The target was a bacterial thioesterase domain-containing protein: MNPYEGGKRIAELGSKRINNLLISSSAAYLSDYINMPEAVWFGDNIPPTLVLEMTTSCINQGWNGIVNGGFTAKLIDLVGGTAAAVVADQQFDKMIVLKHSELDYHMAIPINKTILTVAQVESVEAENRAITTLVRVMSTDKTTVYTTGTLFLRIIDFVRLSNENSLRT

The starting binder was a nanobody, numbered here sequentially along its chain: EVQLVESGGGVVQPGGSLRLSCAASGSISSRNIMAWYRQAPGKQRELVALIYSTGGGQSADSVKGRFTISRVNAKDTVYLQMNSLRPEDTALYYCYMAIFDRLGTNKYWGQGTLVTVSS

In silico complex, binder last:
Amino acid sequence: MNPYEGGKRIAELGSKRINNLLISSSAAYLSDYINMPEAVWFGDNIPPTLVLEMTTSCINQGWNGIVNGGFTAKLIDLVGGTAAAVVADQQFDKMIVLKHSELDYHMAIPINKTILTVAQVESVEAENRAITTLVRVMSTDKTTVYTTGTLFLRIIDFVRLSNENSLRT
Amino acid sequence: EVQLVESGGGVVQPGGSLRLSCAASGSISSRNIMAWYRQAPGKQRELVALIYSTGGGQSADSVKGRFTISRVNAKDTVYLQMNSLRPEDTALYYCYMAIFDRLGTNKYWGQGTLVTVSS
């Protein structure tokens, strides 16, 4: 099965906002050897889906032989947040911010393992300006689910800093 | 173990209207997305419209403004209101449901209902 059939690299969507996000967040993903521009968007799938494939290594390690739990949380945030950002951009011409996340660690991820991080848009609530994404970090044959996350994001017009009255959800 | 049954297809003249229905039965969790797809002869199956369990609906660009998706969660039923029908809308229309669980997403298809737009 080819998990990338029918998809399009996130960097090739032609979206200025998504391209700017990839550029502005590049230090975050490159420092851990996460190649976010290679993630593949399946916008015509239901649920809408973003997939990133990577191979873990000692750069991602926590305890000897296994991936750092903090790295896994970052991976989930990046892939799940980007899936929501694409939806917010395409459907509302808006940005997103994370409001809440829930993570369940089921199994340790070995280093030197090729894994999939699969984010799916579970719900869009236009009235409440909310997007929920479900993220799974799994083996390439999809038989082992290492970690799951649910991200709760808000659709926003812009982010203002330096003044509480400028922060919006 | 989820079954989707479409109804409401038929033959209609250009400019006419039809309303498709799809009733879902079986073990259906509230965490789901319903959608309509269509496939014309010799063409690839394409998404027509989707609707989240929270009521956010979206139609494909090719039918935007003419087709509207809606659902009644208490009945696990999705509808597609098709207005201003054109000959190019002729296709087999499929109901689709994606149900989320811990290990993955389960995907279900109906058998389809035929819509023919011709004079």

Nobody measured binding for these designs, and every structure and outcome described here came from computational prediction.

The first mutant, Tyr52Val in the binder's CDR2, was a far poorer predicted binder than the starting design. The tyrosine had lain along a target strand, against Val121, Glu122, Ser123 and Val124, and with valine in its place the nanobody could no longer be positioned reliably. A short, branched side chain probably could not cover the stretch of strand that the flat ring had spanned. The starting design remained the incumbent.

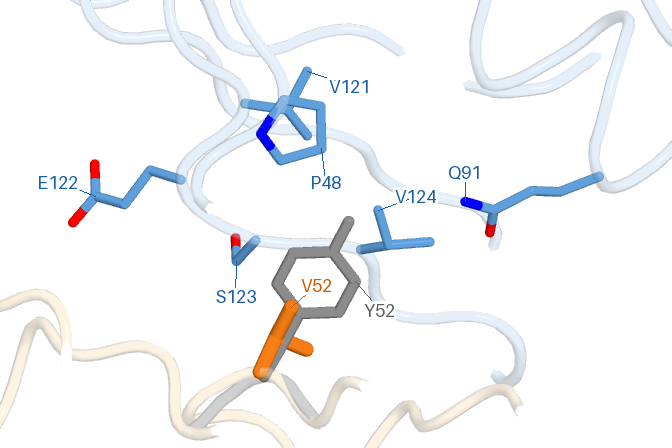
Tyr52Val overlaid on the incumbent's pose, with the old side chain in gray, the new one in orange and target residues, including Val121 to Val124, in blue. Dashes in these pictures mark polar contacts in a single prediction; the text follows the consensus of the predictions, so the two can differ.

With Phe100Asp, in CDR3, the modelled interface deteriorated severely. The phenylalanine had rested against the target's Pro47, Glu122 and Leu134, whereas the mutant had no trustworthy binding pose. Aspartate would remove a broad nonpolar surface and bring a negative charge close to Glu122, and either effect could have been responsible.

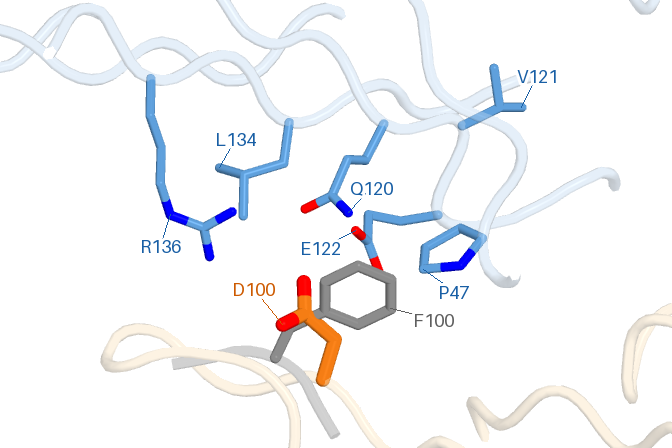
Phe100Asp among the target's Pro47, Glu122, Leu134 and Arg136.

Tyr52Arg gave a much poorer predicted binder and was discarded. Arginine has the reach that valine lacks and might in principle have paired with the target's Glu122, but no dependable pose emerged. Length and a complementary charge were apparently no substitute for an aromatic face on that strand.

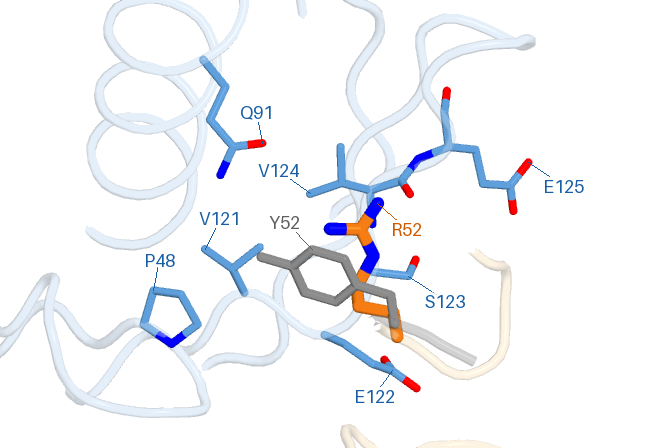
Tyr52Arg superimposed on the incumbent's pose, beside target residues Val121 to Glu125.

The CDR2 swap Thr54Trp made the modelled interface far worse. The threonine had hydrogen-bonded to the backbone of the target's Val124 while leaning on Glu125. The mutant's placement was too uncertain to read new contacts from, but tryptophan lacks the hydroxyl and was probably too large for a position so close to the target's main chain.

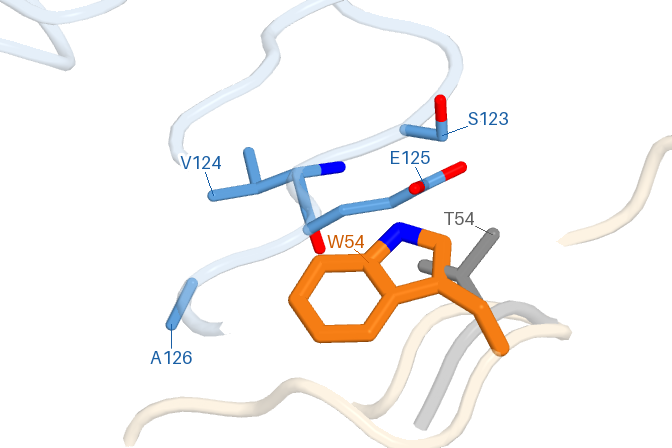
Thr54Trp laid onto the incumbent's pose, next to the target's Ser123, Val124, Glu125 and Ala126.

Arg31Phe, in CDR1, was a far poorer predicted binder, which left the starting design in place. The arginine had formed a salt bridge with the target's Glu122. A neutral ring cannot provide that pairing, and the mutant found no convincing orientation, suggesting that the charge helped to hold the nanobody in register.

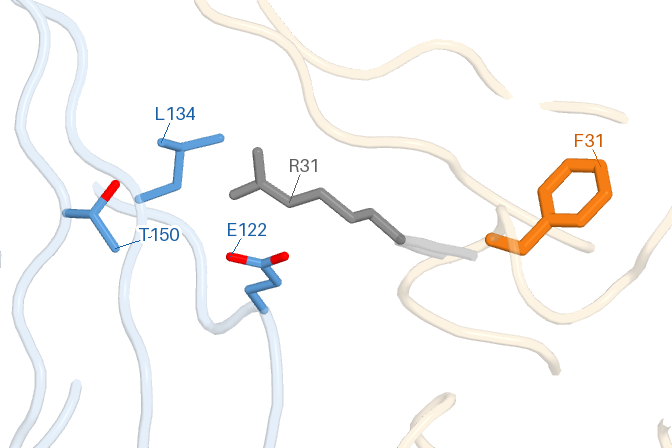
Arg31Phe overlaid on the incumbent's pose, with the target's Glu122, Leu134 and Thr150.

With Gly104Gln, in CDR3, the modelled interface improved greatly, and this mutant became the incumbent. The glycine had only grazed the target's Arg136. The glutamine hydrogen-bonded to that arginine through its own backbone, and the neighbouring binder residue Thr105 gained a hydrogen bond to it as well. Since the new bond at position 104 used the main chain, the benefit may have been conformational: replacing a flexible glycine could have settled the loop into a shape that suited Arg136.

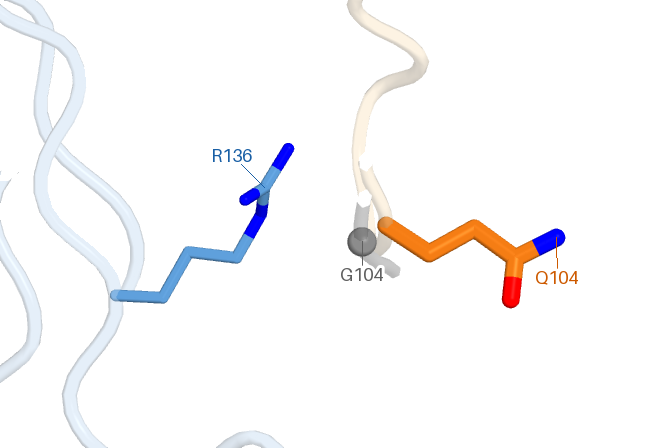
Gly104Gln and the target's Arg136.

Gly55Leu, made on the Gln104 background, was a much poorer predicted binder and was dropped. This CDR2 glycine had made no consistent contact with the target. Leucine merely brushed the target's Val124 and Glu125, while the binder's Thr54 lost its hydrogen bond to the Val124 backbone. Glycine probably allowed a turn geometry that presented Thr54 to the strand, so a residue could matter without touching the target itself.

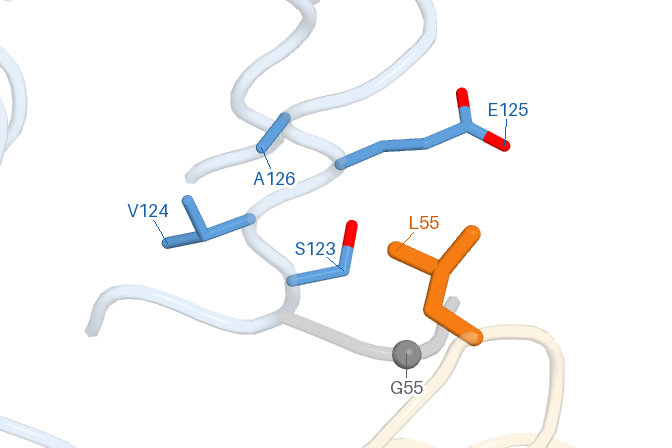
Gly55Leu near target residues Ser123 to Ala126.

Phe100Leu left predicted binding essentially unchanged, and the incumbent kept its phenylalanine. Leucine met the same target residues, Pro47, Glu122 and Leu134, although the backbone of the binder's Leu103 lost a hydrogen bond to the target's Arg136. Set beside the aspartate result, this suggested that position 100 needed hydrophobic bulk and that aromaticity was optional.

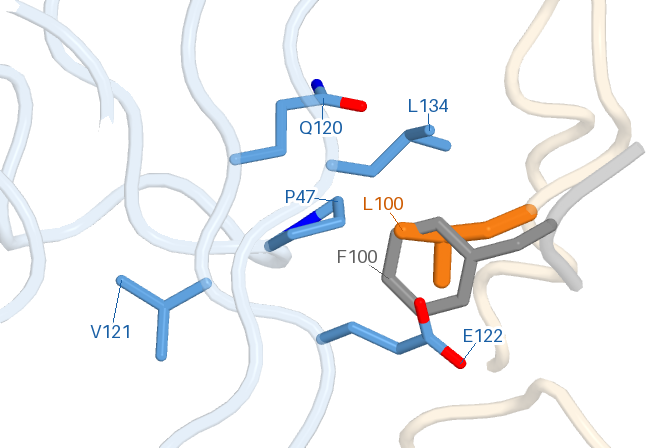
Phe100Leu with the target's Pro47, Glu122 and Leu134.

Tyr52Arg was then tried in the design carrying Gln104, and the modelled interface deteriorated sharply. As before, giving up the ring's contacts with target residues Val121 to Val124 left no reliable pose. The gain in CDR3 evidently could not compensate for this loss in CDR2.

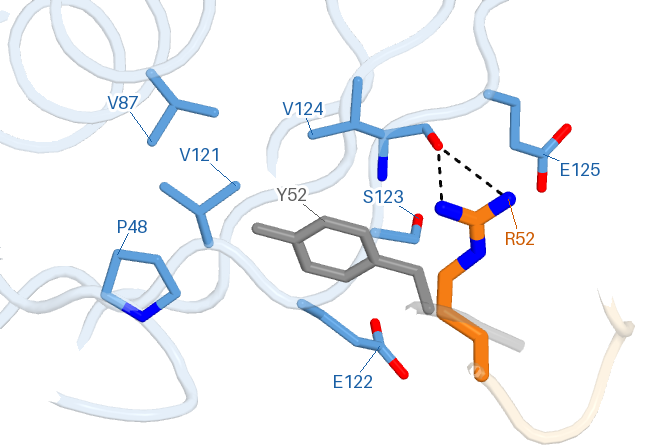
Tyr52Arg with the target's Pro48, Val87 and Val121 to Glu125.

Phe100Pro proved a far poorer predicted binder than the incumbent. Proline stayed in contact with the target's Glu122 but no longer reached Pro47 or Leu134. Added packing elsewhere, of the binder's Arg31 on target Glu122 and the binder's Ala98 on target Ile46, did not make up the difference. Although nonpolar, proline was probably too compact to fill the space that phenylalanine or leucine occupied, and it may also have constrained the loop.

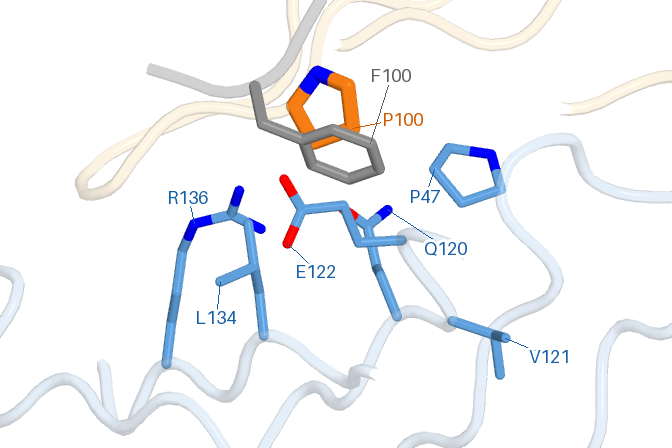
Phe100Pro with target residues including Pro47, Glu122 and Leu134.

Leu103Phe, in CDR3, was a better predicted binder and took over as the incumbent, with Gln104 retained. Both side chains sat against the target's His106 and Val145. The mutant actually lost the hydrogen bond from its residue 103 backbone to the target's Arg136, along with the packing of binder Tyr37 on target Ile46. The contacts therefore did not explain the gain, though a flat ring may have fitted the histidine and valine more snugly.

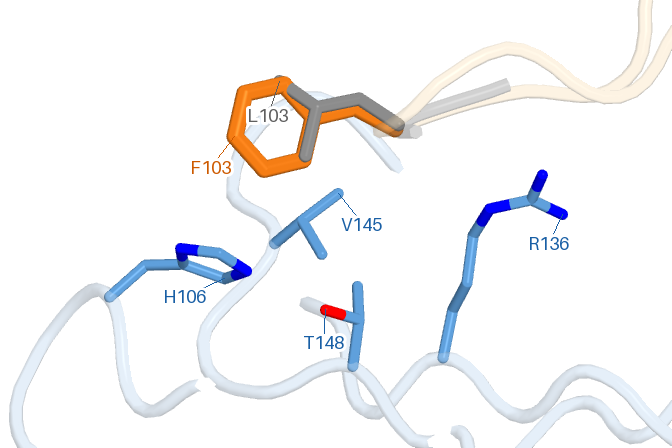
Leu103Phe beside the target's His106, Arg136, Val145 and Thr148.

After Arg102Thr, the modelled interface was about as good as before, and the swap was not carried forward. This CDR3 arginine had made only glancing contact with the target's His106, Arg136 and Thr148. Threonine formed a hydrogen bond from its backbone to Arg136, with no net benefit. The side chain at this position seemed to contribute little.

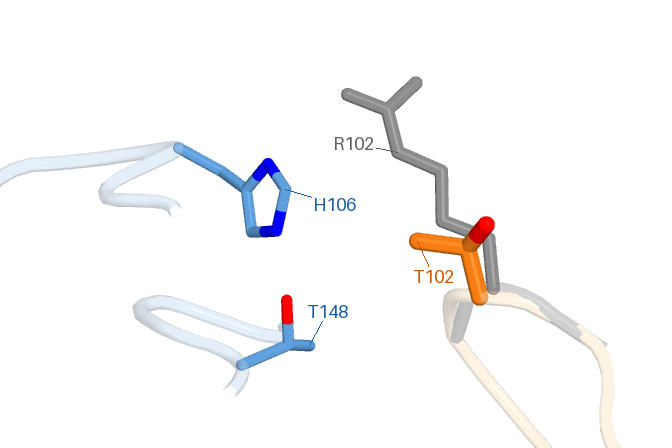
Arg102Thr near the target's His106 and Thr148.

Leu50Tyr, in CDR2, improved the modelled interface and joined Phe103 and Gln104 in the incumbent. Leucine had touched the target's Ile46. Tyrosine preserved that contact, extended to the target's Pro48 and hydrogen-bonded to Gln91 on a target helix. The binder's Gln58 gave up its own hydrogen bond to Gln91, while its Phe103 picked up contact with target Thr148. Because the bond to Gln91 effectively changed hands, the advantage may have come from broader packing, with the ring covering a nonpolar loop and the hydroxyl satisfying the polar residue beside it.

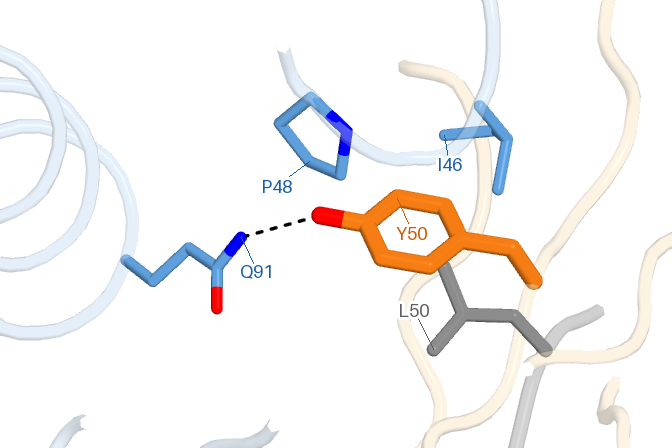
Leu50Tyr with the target's Ile46, Pro48 and Gln91.

Ala35Leu, in CDR1, yielded a much poorer predicted binder, so alanine stayed. The alanine had no persistent contact with the target, and leucine did reach the target's Ile46. However, the binder's Tyr96 lost both its packing on Ile46 and its hydrogen bond to that residue's backbone, and binder Phe103 came away from target Thr148. The larger side chain seems to have crowded a site that was already well filled.

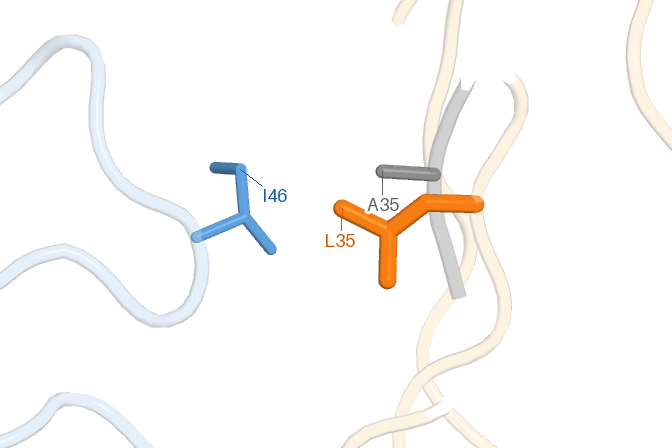
Ala35Leu and the target's Ile46.

With Ile33Trp, also in CDR1, the modelled interface deteriorated badly, and the incumbent stood. Tryptophan kept the isoleucine's contacts with the target's Ile46 and Pro47, and it both pressed against Val121 and Glu122 and hydrogen-bonded to their backbone. The binder's Arg31 and Arg102 also gained contact with target Leu134 and His106, respectively. Against that, binder Phe100 lost its hold on target Pro47 and Glu122, and binder Phe103 lost target Thr148. The indole probably displaced Phe100, and the added contacts apparently counted for less than the fit they disturbed.

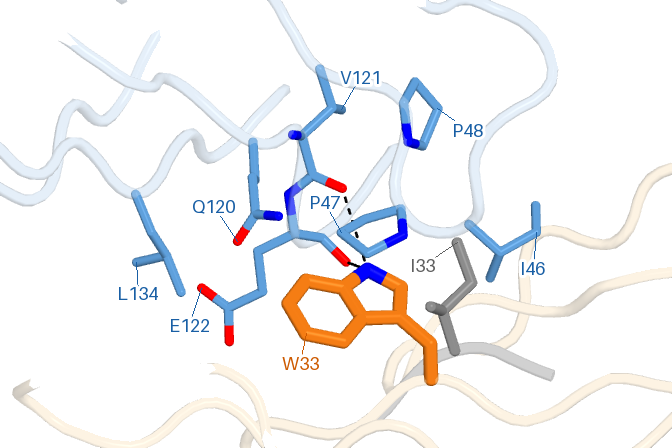
Ile33Trp among the target's Ile46, Pro47, Val121, Glu122 and Leu134.

The best design overall was Leu50Tyr/Leu103Phe/Gly104Gln, a far better predicted binder than the starting nanobody, with a confidently modelled interface: EVQLVESGGGVVQPGGSLRLSCAASGSISSRNIMAWYRQAPGKQRELVAYIYSTGGGQSADSVKGRFTISRVNAKDTVYLQMNSLRPEDTALYYCYMAIFDRFQTNKYWGQGTLVTVSS

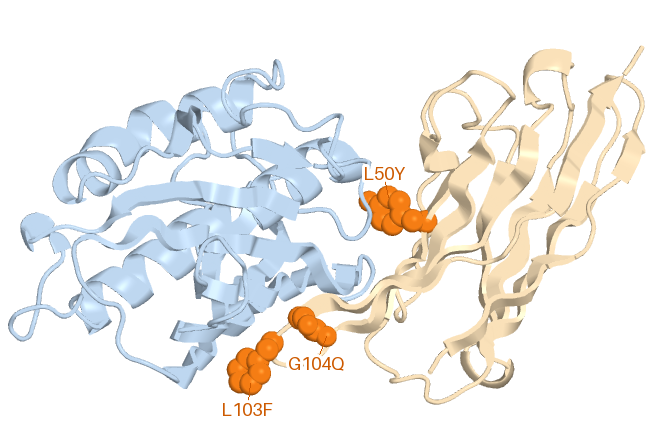
The whole final complex, with the target in pale blue, the binder in pale orange and the side chains of Leu50Tyr/Leu103Phe/Gly104Gln as orange spheres.

Taken together, the predictions favored a binder that covered the target strand from Val121 to Glu125 while enclosing the loop around Ile46 and Pro47. Along the strand, they preferred an aromatic tyrosine at binder position 52, a positive arginine at 31 facing target Glu122, and a small hydrogen-bonding threonine at 54 followed by glycine. Around the target loop, the binder's Ile33, Tyr37, Leu47 and Tyr96 supplied packing and bonds to the target backbone. Position 100 there called for a sizeable hydrophobic residue, either phenylalanine or leucine, and position 50 did better with a tyrosine that also reached target Gln91. In CDR3, the predictions favored phenylalanine at 103 against target His106 and Val145, and glutamine over glycine at 104, in a loop whose backbone engaged target Arg136. Position 102 accepted either arginine or threonine.

The predictions disfavored replacing the ring at 52 with valine or arginine, trading the charge at 31 for a neutral ring, and putting aspartate or proline at 100. They also went against extra bulk at 33, 35, 54 and 55, where larger side chains cost established contacts or a reliable pose.